# Design review: a minibinder for NAD(P)H-hydrate epimerase

The target is NAD(P)H-hydrate epimerase from *Rhodobacter capsulatus*.

Target sequence: MTEILTSDDMRSLERAAIASGRASGLELMERAGAAVVEAIAEAWPDIRPPAVALRHAMILCGPGNNGGDGFVVARLLRRRGWKVTLYLYGEADRLPPDARANHDRWRRIGTIAPLPAAPDFSSADLVVDALFGLGLTRPLTGFGPIFAALASAGRPVLAIDLPSGRDADARADAAGWPSAPCSLAVTFHREKPAHAQLRAEGIGVIVKPIGL

Starting binder sequence: KRKLTSKQLDEFDVLKNKSGGSEELSKAFSDAFGEELFFYVKNDDKEEAEKYKKKFLELVEKLK

The predicted pose of the binder on its target:
Amino acid sequence: MTEILTSDDMRSLERAAIASGRASGLELMERAGAAVVEAIAEAWPDIRPPAVALRHAMILCGPGNNGGDGFVVARLLRRRGWKVTLYLYGEADRLPPDARANHDRWRRIGTIAPLPAAPDFSSADLVVDALFGLGLTRPLTGFGPIFAALASAGRPVLAIDLPSGRDADARADAAGWPSAPCSLAVTFHREKPAHAQLRAEGIGVIVKPIGL
Amino acid sequence: KRKLTSKQLDEFDVLKNKSGGSEELSKAFSDAFGEELFFYVKNDDKEEAEKYKKKFLELVEKLK
């Protein structure tokens, strides 16, 4: 059993599962979001609903399928009684089909705001980084103020797949790329090469099954 | 122990959201389906809130 997959191997595995009919993209996304919510409860059991003040999650959704996972997390946390603030980076009209479907489901019960250049995270009990996951091939530009705001607020940050800005394959030329602060990364099916680097940095890593 | 579809769960989420939620709705849902459904939103329009609480409970009765 391969315990580590490259980003390309992971994409190929997902495509094969979808092509064979073993699972749809929407089913995989639902399972991924549910696994993130499980991981939240496991990692932060002390975040609990008070009678008069809700637990507050701030979720940063990117323009791809990583953002789609973020929309699932938003809906499932809201169902569990969380206050959810959700920001979208990019245009809803340009979301991939599965991410767009989950965007539309969230919109029925919550609001979507454009991602500010420097968000205020001071009210968050948890931030969910769903901006970018496994597919990043170049350093992010323009996210410095967002990453600085995350660092300054000092709140727990859960990254879906990887802290946004990291290279999933841990290539040597990506070592200095700007990336989001992170307390815990939740990845699916298998680790990617970058997760060993995260552990060496003291960042938690949880691998969740999604039925692949 | 009735299993609700994803579409049915979404409908309950919308109705509870519009009602502003309550312990009454959460209990009715849990009693009928064995699941917890809670979230709370502000709804200052008391008549609208009661309208959607009624719709929520009607849907529980229809599907249980």

All structures here are computed models of the complex, and the binding outcomes are predicted from them rather than measured.

## Ser6Leu/Asn17Phe

Ser6Leu/Asn17Phe is predicted to be deleterious, so the starting design stays. In the binder's first helix, Ser6 hydrogen-bonds to target Arg105, while Asn17 hydrogen-bonds to target Arg78 and rests against Ile109. Neither new side chain can form such bonds, which may be why the variant cannot be placed reliably on the target. The effects of the two replacements cannot be separated.

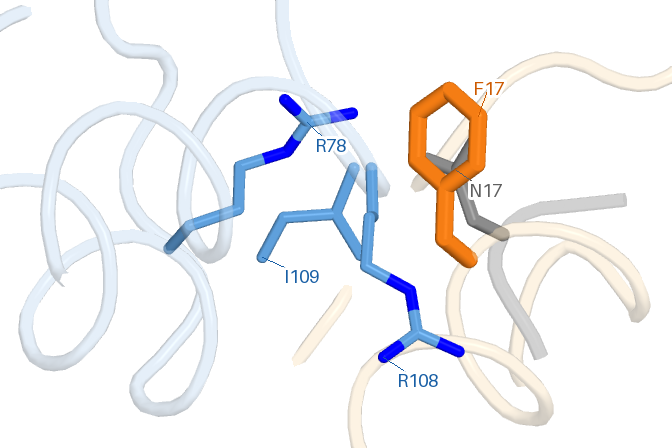
Asn17Phe, with the old side chain in gray, the new one in orange, and target Arg78, Arg108 and Ile109 in blue. In every panel, a dashed line is a polar contact in that particular model; only those that persist from model to model count as bonds in the text.

## Lys7Glu/Tyr40Gln

Lys7Glu/Tyr40Gln outperforms the starting design in silico and becomes the best design so far. Binder position 7, in the first helix, makes no lasting target contact as either lysine or glutamate. In the binder's loop, Tyr40 grazes target Leu54, and Gln40 grazes target Arg78 instead. These contacts do not explain the gain. A more negative binder may suit this arginine-rich site, but neither replacement is tested alone.

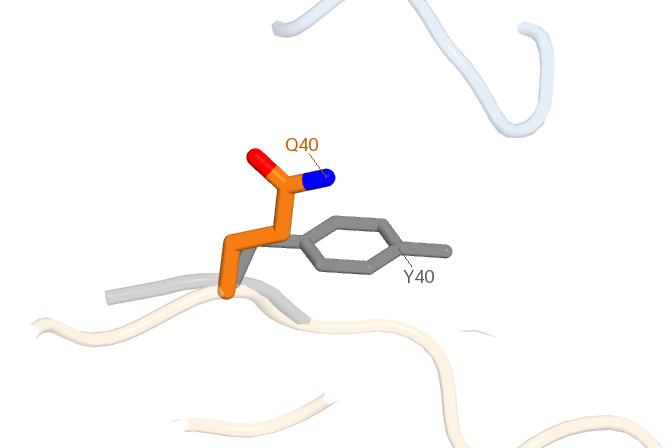
Tyr40Gln, with no target residue near enough to be drawn.

## Val14Ile

With Val14Ile, predicted affinity decreases, and valine is retained. Both side chains lie against target Arg108 from the first helix. That arginine, however, trades its salt bridge with binder Glu11 for one with Asp10, and binder Asp13 stops packing against target Arg79. The extra methyl group seems to disturb its neighbors without finding a new partner.

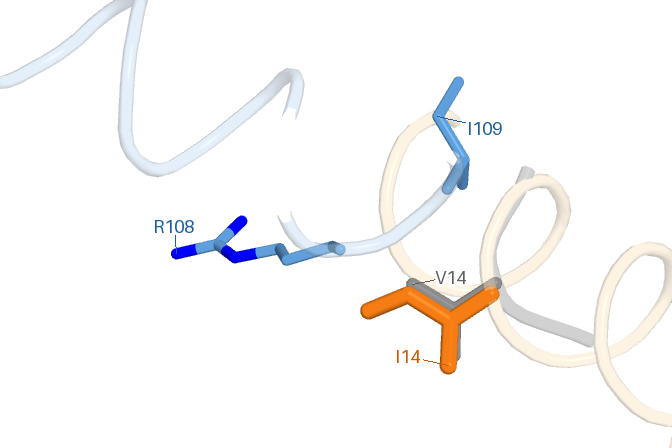
Val14Ile beside target Arg108 and Ile109.

## Leu37Asp

Leu37Asp is computed to be unfavorable and is not kept. In the binder's loop, Leu37 only brushes target Arg79, whereas aspartate sits more fully against it. Binder Val14 also gains contact with target Ile109. The cost is the salt bridge from binder Glu11 to target Arg108 and the packing of binder Asp13 against Arg79. These losses in the helix may outweigh the closer loop contact.

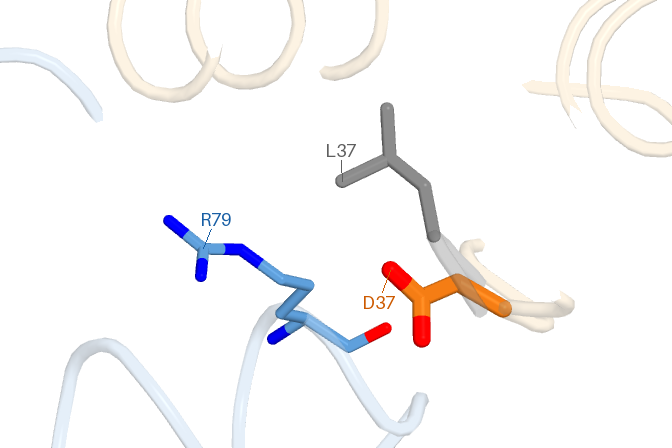
Leu37Asp next to target Arg79.

## Phe38Glu

Phe38Glu is predicted to be strongly beneficial and is carried forward. At this binder loop position, both residues make a backbone-to-backbone hydrogen bond with target Arg79 and lean on target Arg80. Since the contacts are unchanged, the likely explanation is electrostatic: a carboxylate should suit the neighboring arginines better than a phenyl ring, even though it forms no salt bridge in the model.

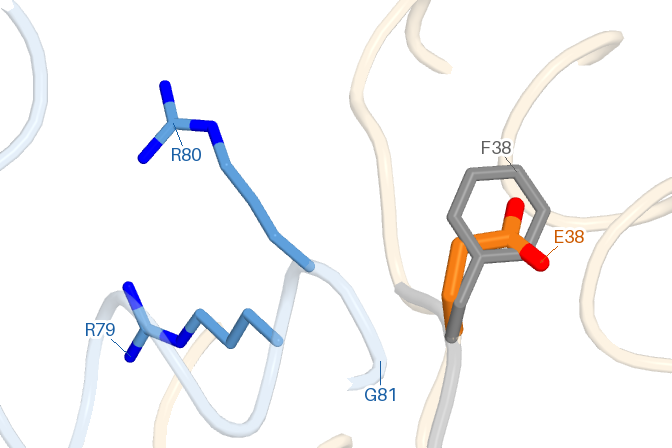
Phe38Glu with target Arg79, Arg80 and Gly81.

## Phe39Met

Predicted affinity increases slightly with Phe39Met, which joins the best design so far. Phe39, in the binder's loop, lies against target Arg78, Arg79 and Ile109. Methionine keeps only the Arg78 and Ile109 contacts, and binder Gln40 loses contact with target Gly81. A flexible nonpolar chain may fit this patch a little more comfortably than a rigid ring, though the contacts alone show no advantage.

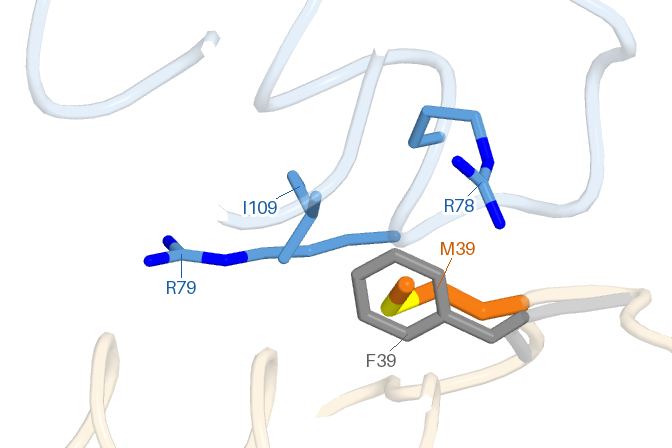
Phe39Met with target Arg78, Arg79 and Ile109.

## Asp10Trp

Asp10Trp underperforms the best design so far by a wide margin in silico and is dropped. From the first helix, binder Asp10 forms salt bridges with target Arg79 and Arg105. Tryptophan removes the charge and adds a bulky ring, either of which could explain why the binder no longer has a dependable modeled position.

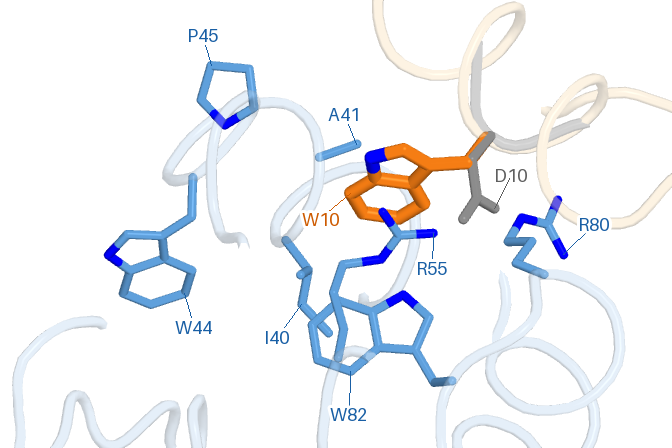
Asp10Trp, with the previous binder overlaid on the new pose, near target Ile40, Ala41, Trp44, Pro45, Arg55, Arg80 and Trp82.

## Met39Tyr

Met39Tyr is computed to be highly unfavorable, so methionine stays. Tyrosine keeps the loop's contact with target Arg78 but not with Ile109. Binder Asn17 also loses Ile109, and binder Gln40 loses target Leu54. A new hydrogen bond from binder Ser6 to target Arg105 does not compensate, nor does a salt bridge that replaces packing between binder Glu36 and target Arg80. Because phenylalanine is only slightly behind methionine, the added hydroxyl is a plausible cause, through its size or polarity.

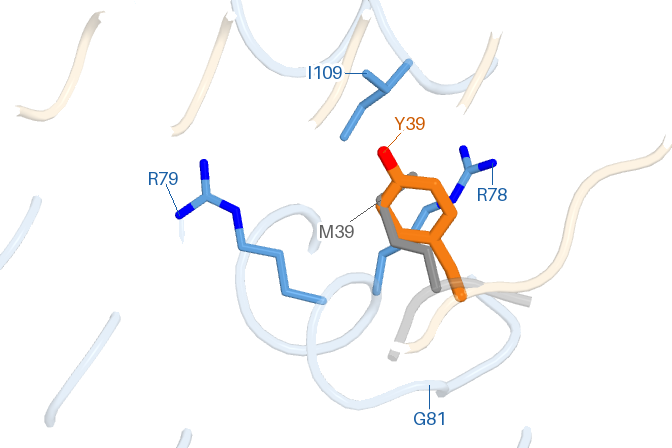
Met39Tyr among target Arg78, Arg79, Gly81 and Ile109.

## Leu9Trp/Glu38Asn

Leu9Trp/Glu38Asn sharply decreases predicted affinity, and neither replacement is kept. In the first helix, Trp9 presses against target Arg79, which Leu9 only skims. In the loop, Asn38 preserves the contacts of Glu38, adds a hydrogen bond to the backbone of target Arg80 and reaches Gly81.

Elsewhere, binder Asp10 loses its salt bridge to Arg79, and binder Asn17 and Glu36 lose their packing against target Ile109 and Arg80, respectively. Binder Ser6 gains a hydrogen bond to target Arg105. Binder Lys16 gains one to the backbone of target Arg78, but brings its positive charge close to that arginine. Poorer charge matching may outweigh the added contacts, although the share of each replacement is unknown.

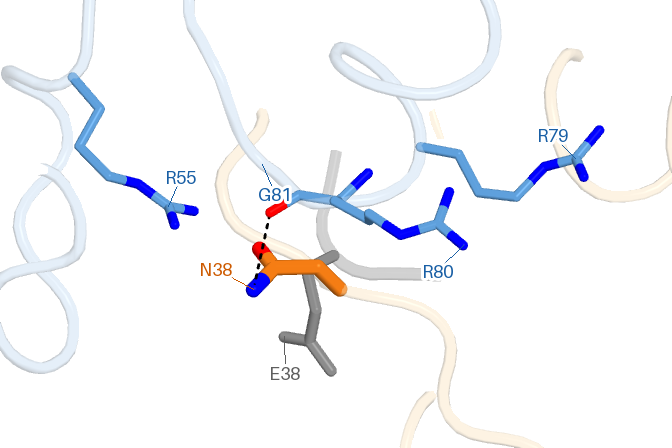
Glu38Asn with target Arg55, Arg79, Arg80 and Gly81.

## Met39Lys/Gln40Leu

Met39Lys/Gln40Leu is predicted to be severely deleterious and is set aside. In the best design so far, loop residue Met39 touches target Arg78 and Ile109, and binder Gln40 touches target Leu54. The variant's placement is too uncertain to assign new contacts. Lysine puts a positive charge among arginines, a likely liability, but the leucine may also contribute.

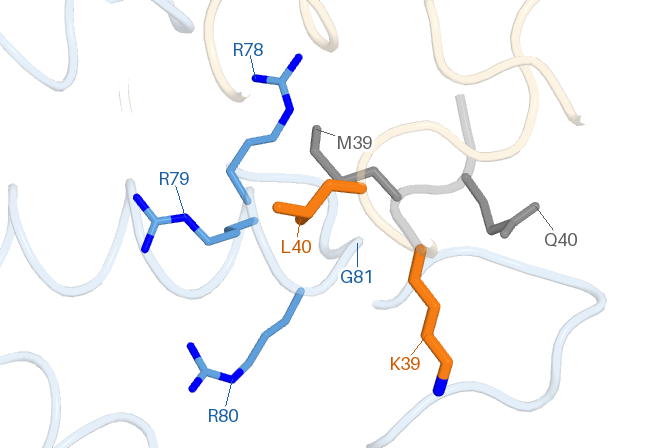
Met39Lys/Gln40Leu, with the previous binder overlaid on the new pose, beside target Arg78, Arg79, Arg80 and Gly81.

## Asp13Tyr

Predicted affinity decreases steeply with Asp13Tyr, so aspartate remains. Binder Asp13, in the first helix, forms a salt bridge with target Arg79 and fits against both that residue and Ile109. With tyrosine, no reliable complex emerges. The ring cannot replace the ionic pairing and may be too large for the space.

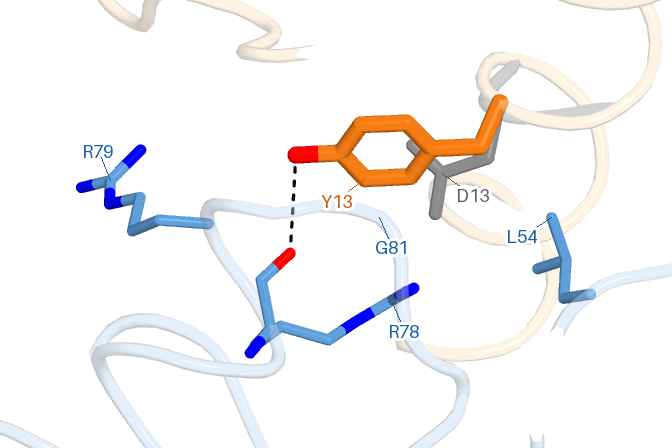
Asp13Tyr, with the previous binder superposed on the new pose, near target Leu54, Arg78, Arg79 and Gly81.

## Ser6Gln/Asn17Trp

Ser6Gln/Asn17Trp greatly underperforms in silico and is discarded. In the best design so far, Ser6 makes only glancing contact with target Arg105, while binder Asn17 hydrogen-bonds to target Arg78 and lies against Ile109. As with Ser6Leu/Asn17Phe, the variant's binding mode is unresolved. An aromatic ring at position 17 may be the shared problem, but both variants also change Ser6.

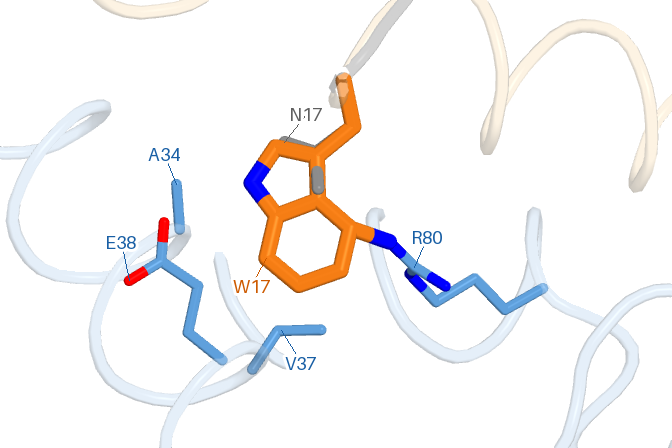
Asn17Trp, with the previous binder overlaid on the new pose, near target Ala34, Val37, Glu38 and Arg80.

## Met39Glu

Met39Glu is computed to be very unfavorable and is not adopted. Glutamate gives up methionine's packing against target Arg78 and Ile109 and merely brushes target Leu54 and Gly81. Binder Asp13, Glu36 and Leu37 lose their packing against target Ile109, Arg80 and Arg79, respectively. The helix gains a hydrogen bond from Ser6 to target Arg105, a salt bridge from Asp10 to target Arg75, and contact from Val14 to Ile109. Unlike its neighbor at 38, position 39 appears to need nonpolar packing more than negative charge.

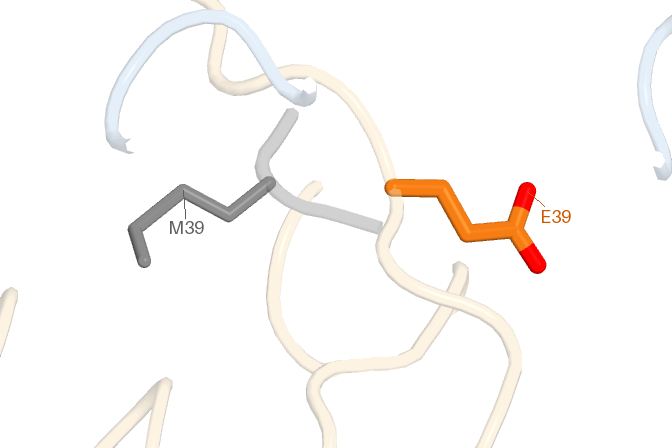
Met39Glu, with the previous binder superposed on the new pose and no target residue near enough to be drawn.

## Glu38Tyr

Glu38Tyr brings a large decrease in predicted affinity, and glutamate is retained. Binder Glu38 holds the loop against the backbone of target Arg79 and rests on Arg80, whereas the tyrosine variant has no trustworthy placement. Phenylalanine also does much worse than glutamate here, which supports the inference that the negative charge matters.

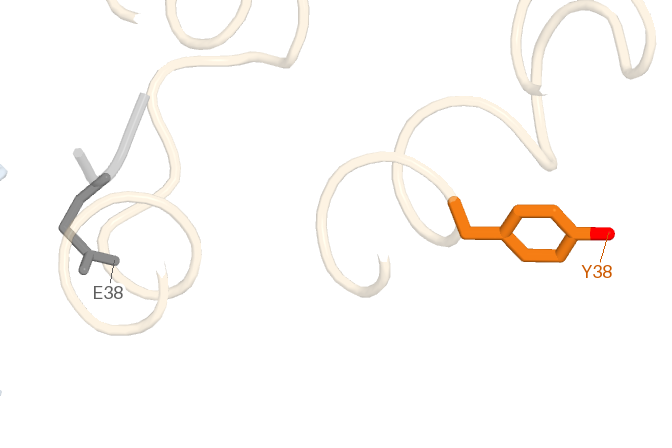
Glu38Tyr, with the previous binder overlaid on the new pose and no target residue within drawing range.

## Asp10Glu

Asp10Glu is predicted to be strongly deleterious and is rejected. Glutamate keeps the charge with which binder Asp10 engages target Arg79 and Arg105, yet the modeled arrangement becomes uncertain. The side chains differ by just a methylene group, so this helix position seems to depend on aspartate's short reach. Charge alone is not enough.

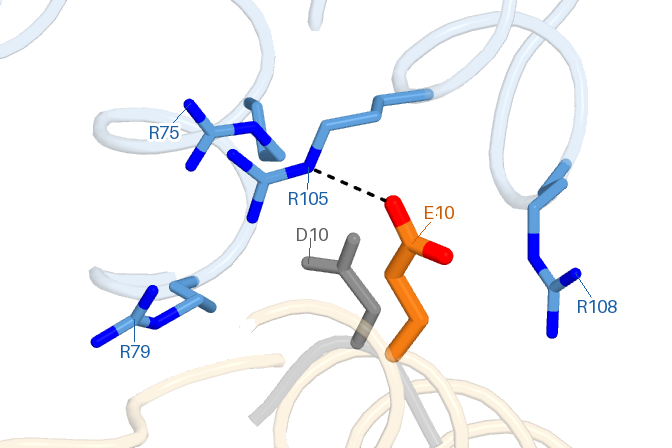
Asp10Glu with target Arg75, Arg79, Arg105 and Arg108.

## Ser6Asp/Val14Glu

Ser6Asp/Val14Glu underperforms heavily in silico and is not carried forward. Before these changes to the first helix, Ser6 lightly touches target Arg105 and Val14 rests against target Arg108. Afterward, no dependable complex is found. Valine's nonpolar contact may be missed, or the new acids may crowd binder Asp10, Glu11 and Asp13 with like charge. The paired change leaves the cause open.

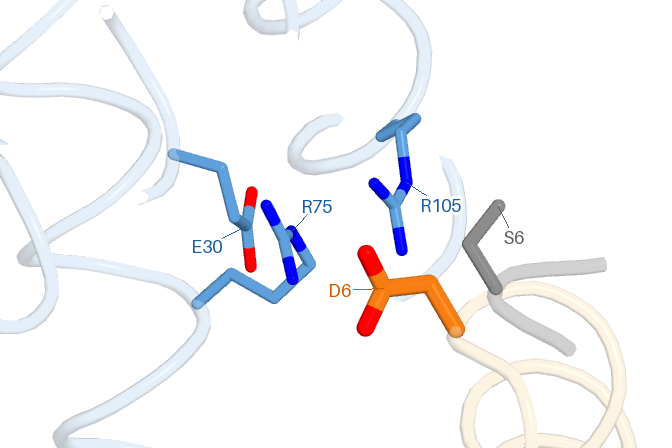
Ser6Asp with target Glu30, Arg75 and Arg105.

## The resulting design

The best design overall carries Lys7Glu/Phe38Glu/Phe39Met/Tyr40Gln. It far outperforms the starting design in silico, and its interface is modeled with confidence.

Final binder sequence: KRKLTSEQLDEFDVLKNKSGGSEELSKAFSDAFGEELEMQVKNDDKEEAEKYKKKFLELVEKLK

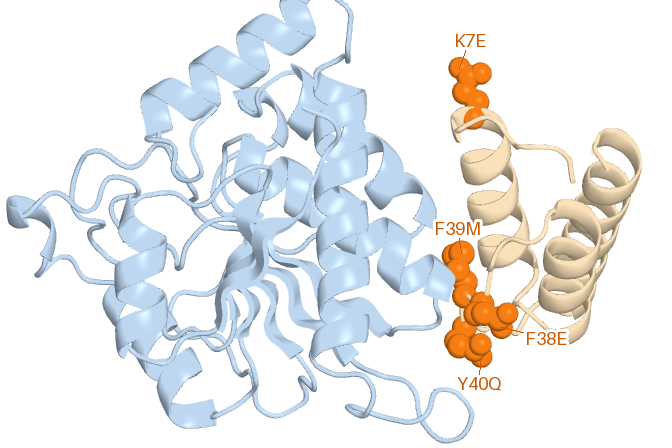
The whole final complex, with the target in pale blue, the binder in pale orange, and the side chains that differ from the start as orange spheres.

## What this target wants from a binder

The site combines target Arg78, Arg79, Arg80, Arg105 and Arg108 with nonpolar Ile109. The predictions favor precisely placed acids alongside modestly sized nonpolar side chains.

On the binder's first helix, they favor aspartate at 10 to pair with target Arg79 and Arg105, and aspartate at 13 to pair with Arg79 and touch Ile109. Valine is preferred to isoleucine at 14, against target Arg108. Asparagine at 17 supplies a hydrogen bond to target Arg78, although it is never replaced on its own.

In the binder's loop, they favor glutamate at 38, the largest predicted gain, where the backbone bonds to target Arg79 and the residue lies against Arg80. Position 39 does best with methionine against target Arg78 and Ile109, with phenylalanine close behind. Binder Glu36, Leu37 and Gln40 complete the interface at target Arg80, Arg79 and Leu54, respectively.

The predictions disfavor aromatic rings at binder positions 10, 13 and 38, and possibly 17, as well as polar or charged side chains at 39. They also discourage adding acids simply because arginines are nearby: aspartate at 37, glutamate at 39, Ser6Asp/Val14Glu and even the longer acid at 10 all lower predicted affinity.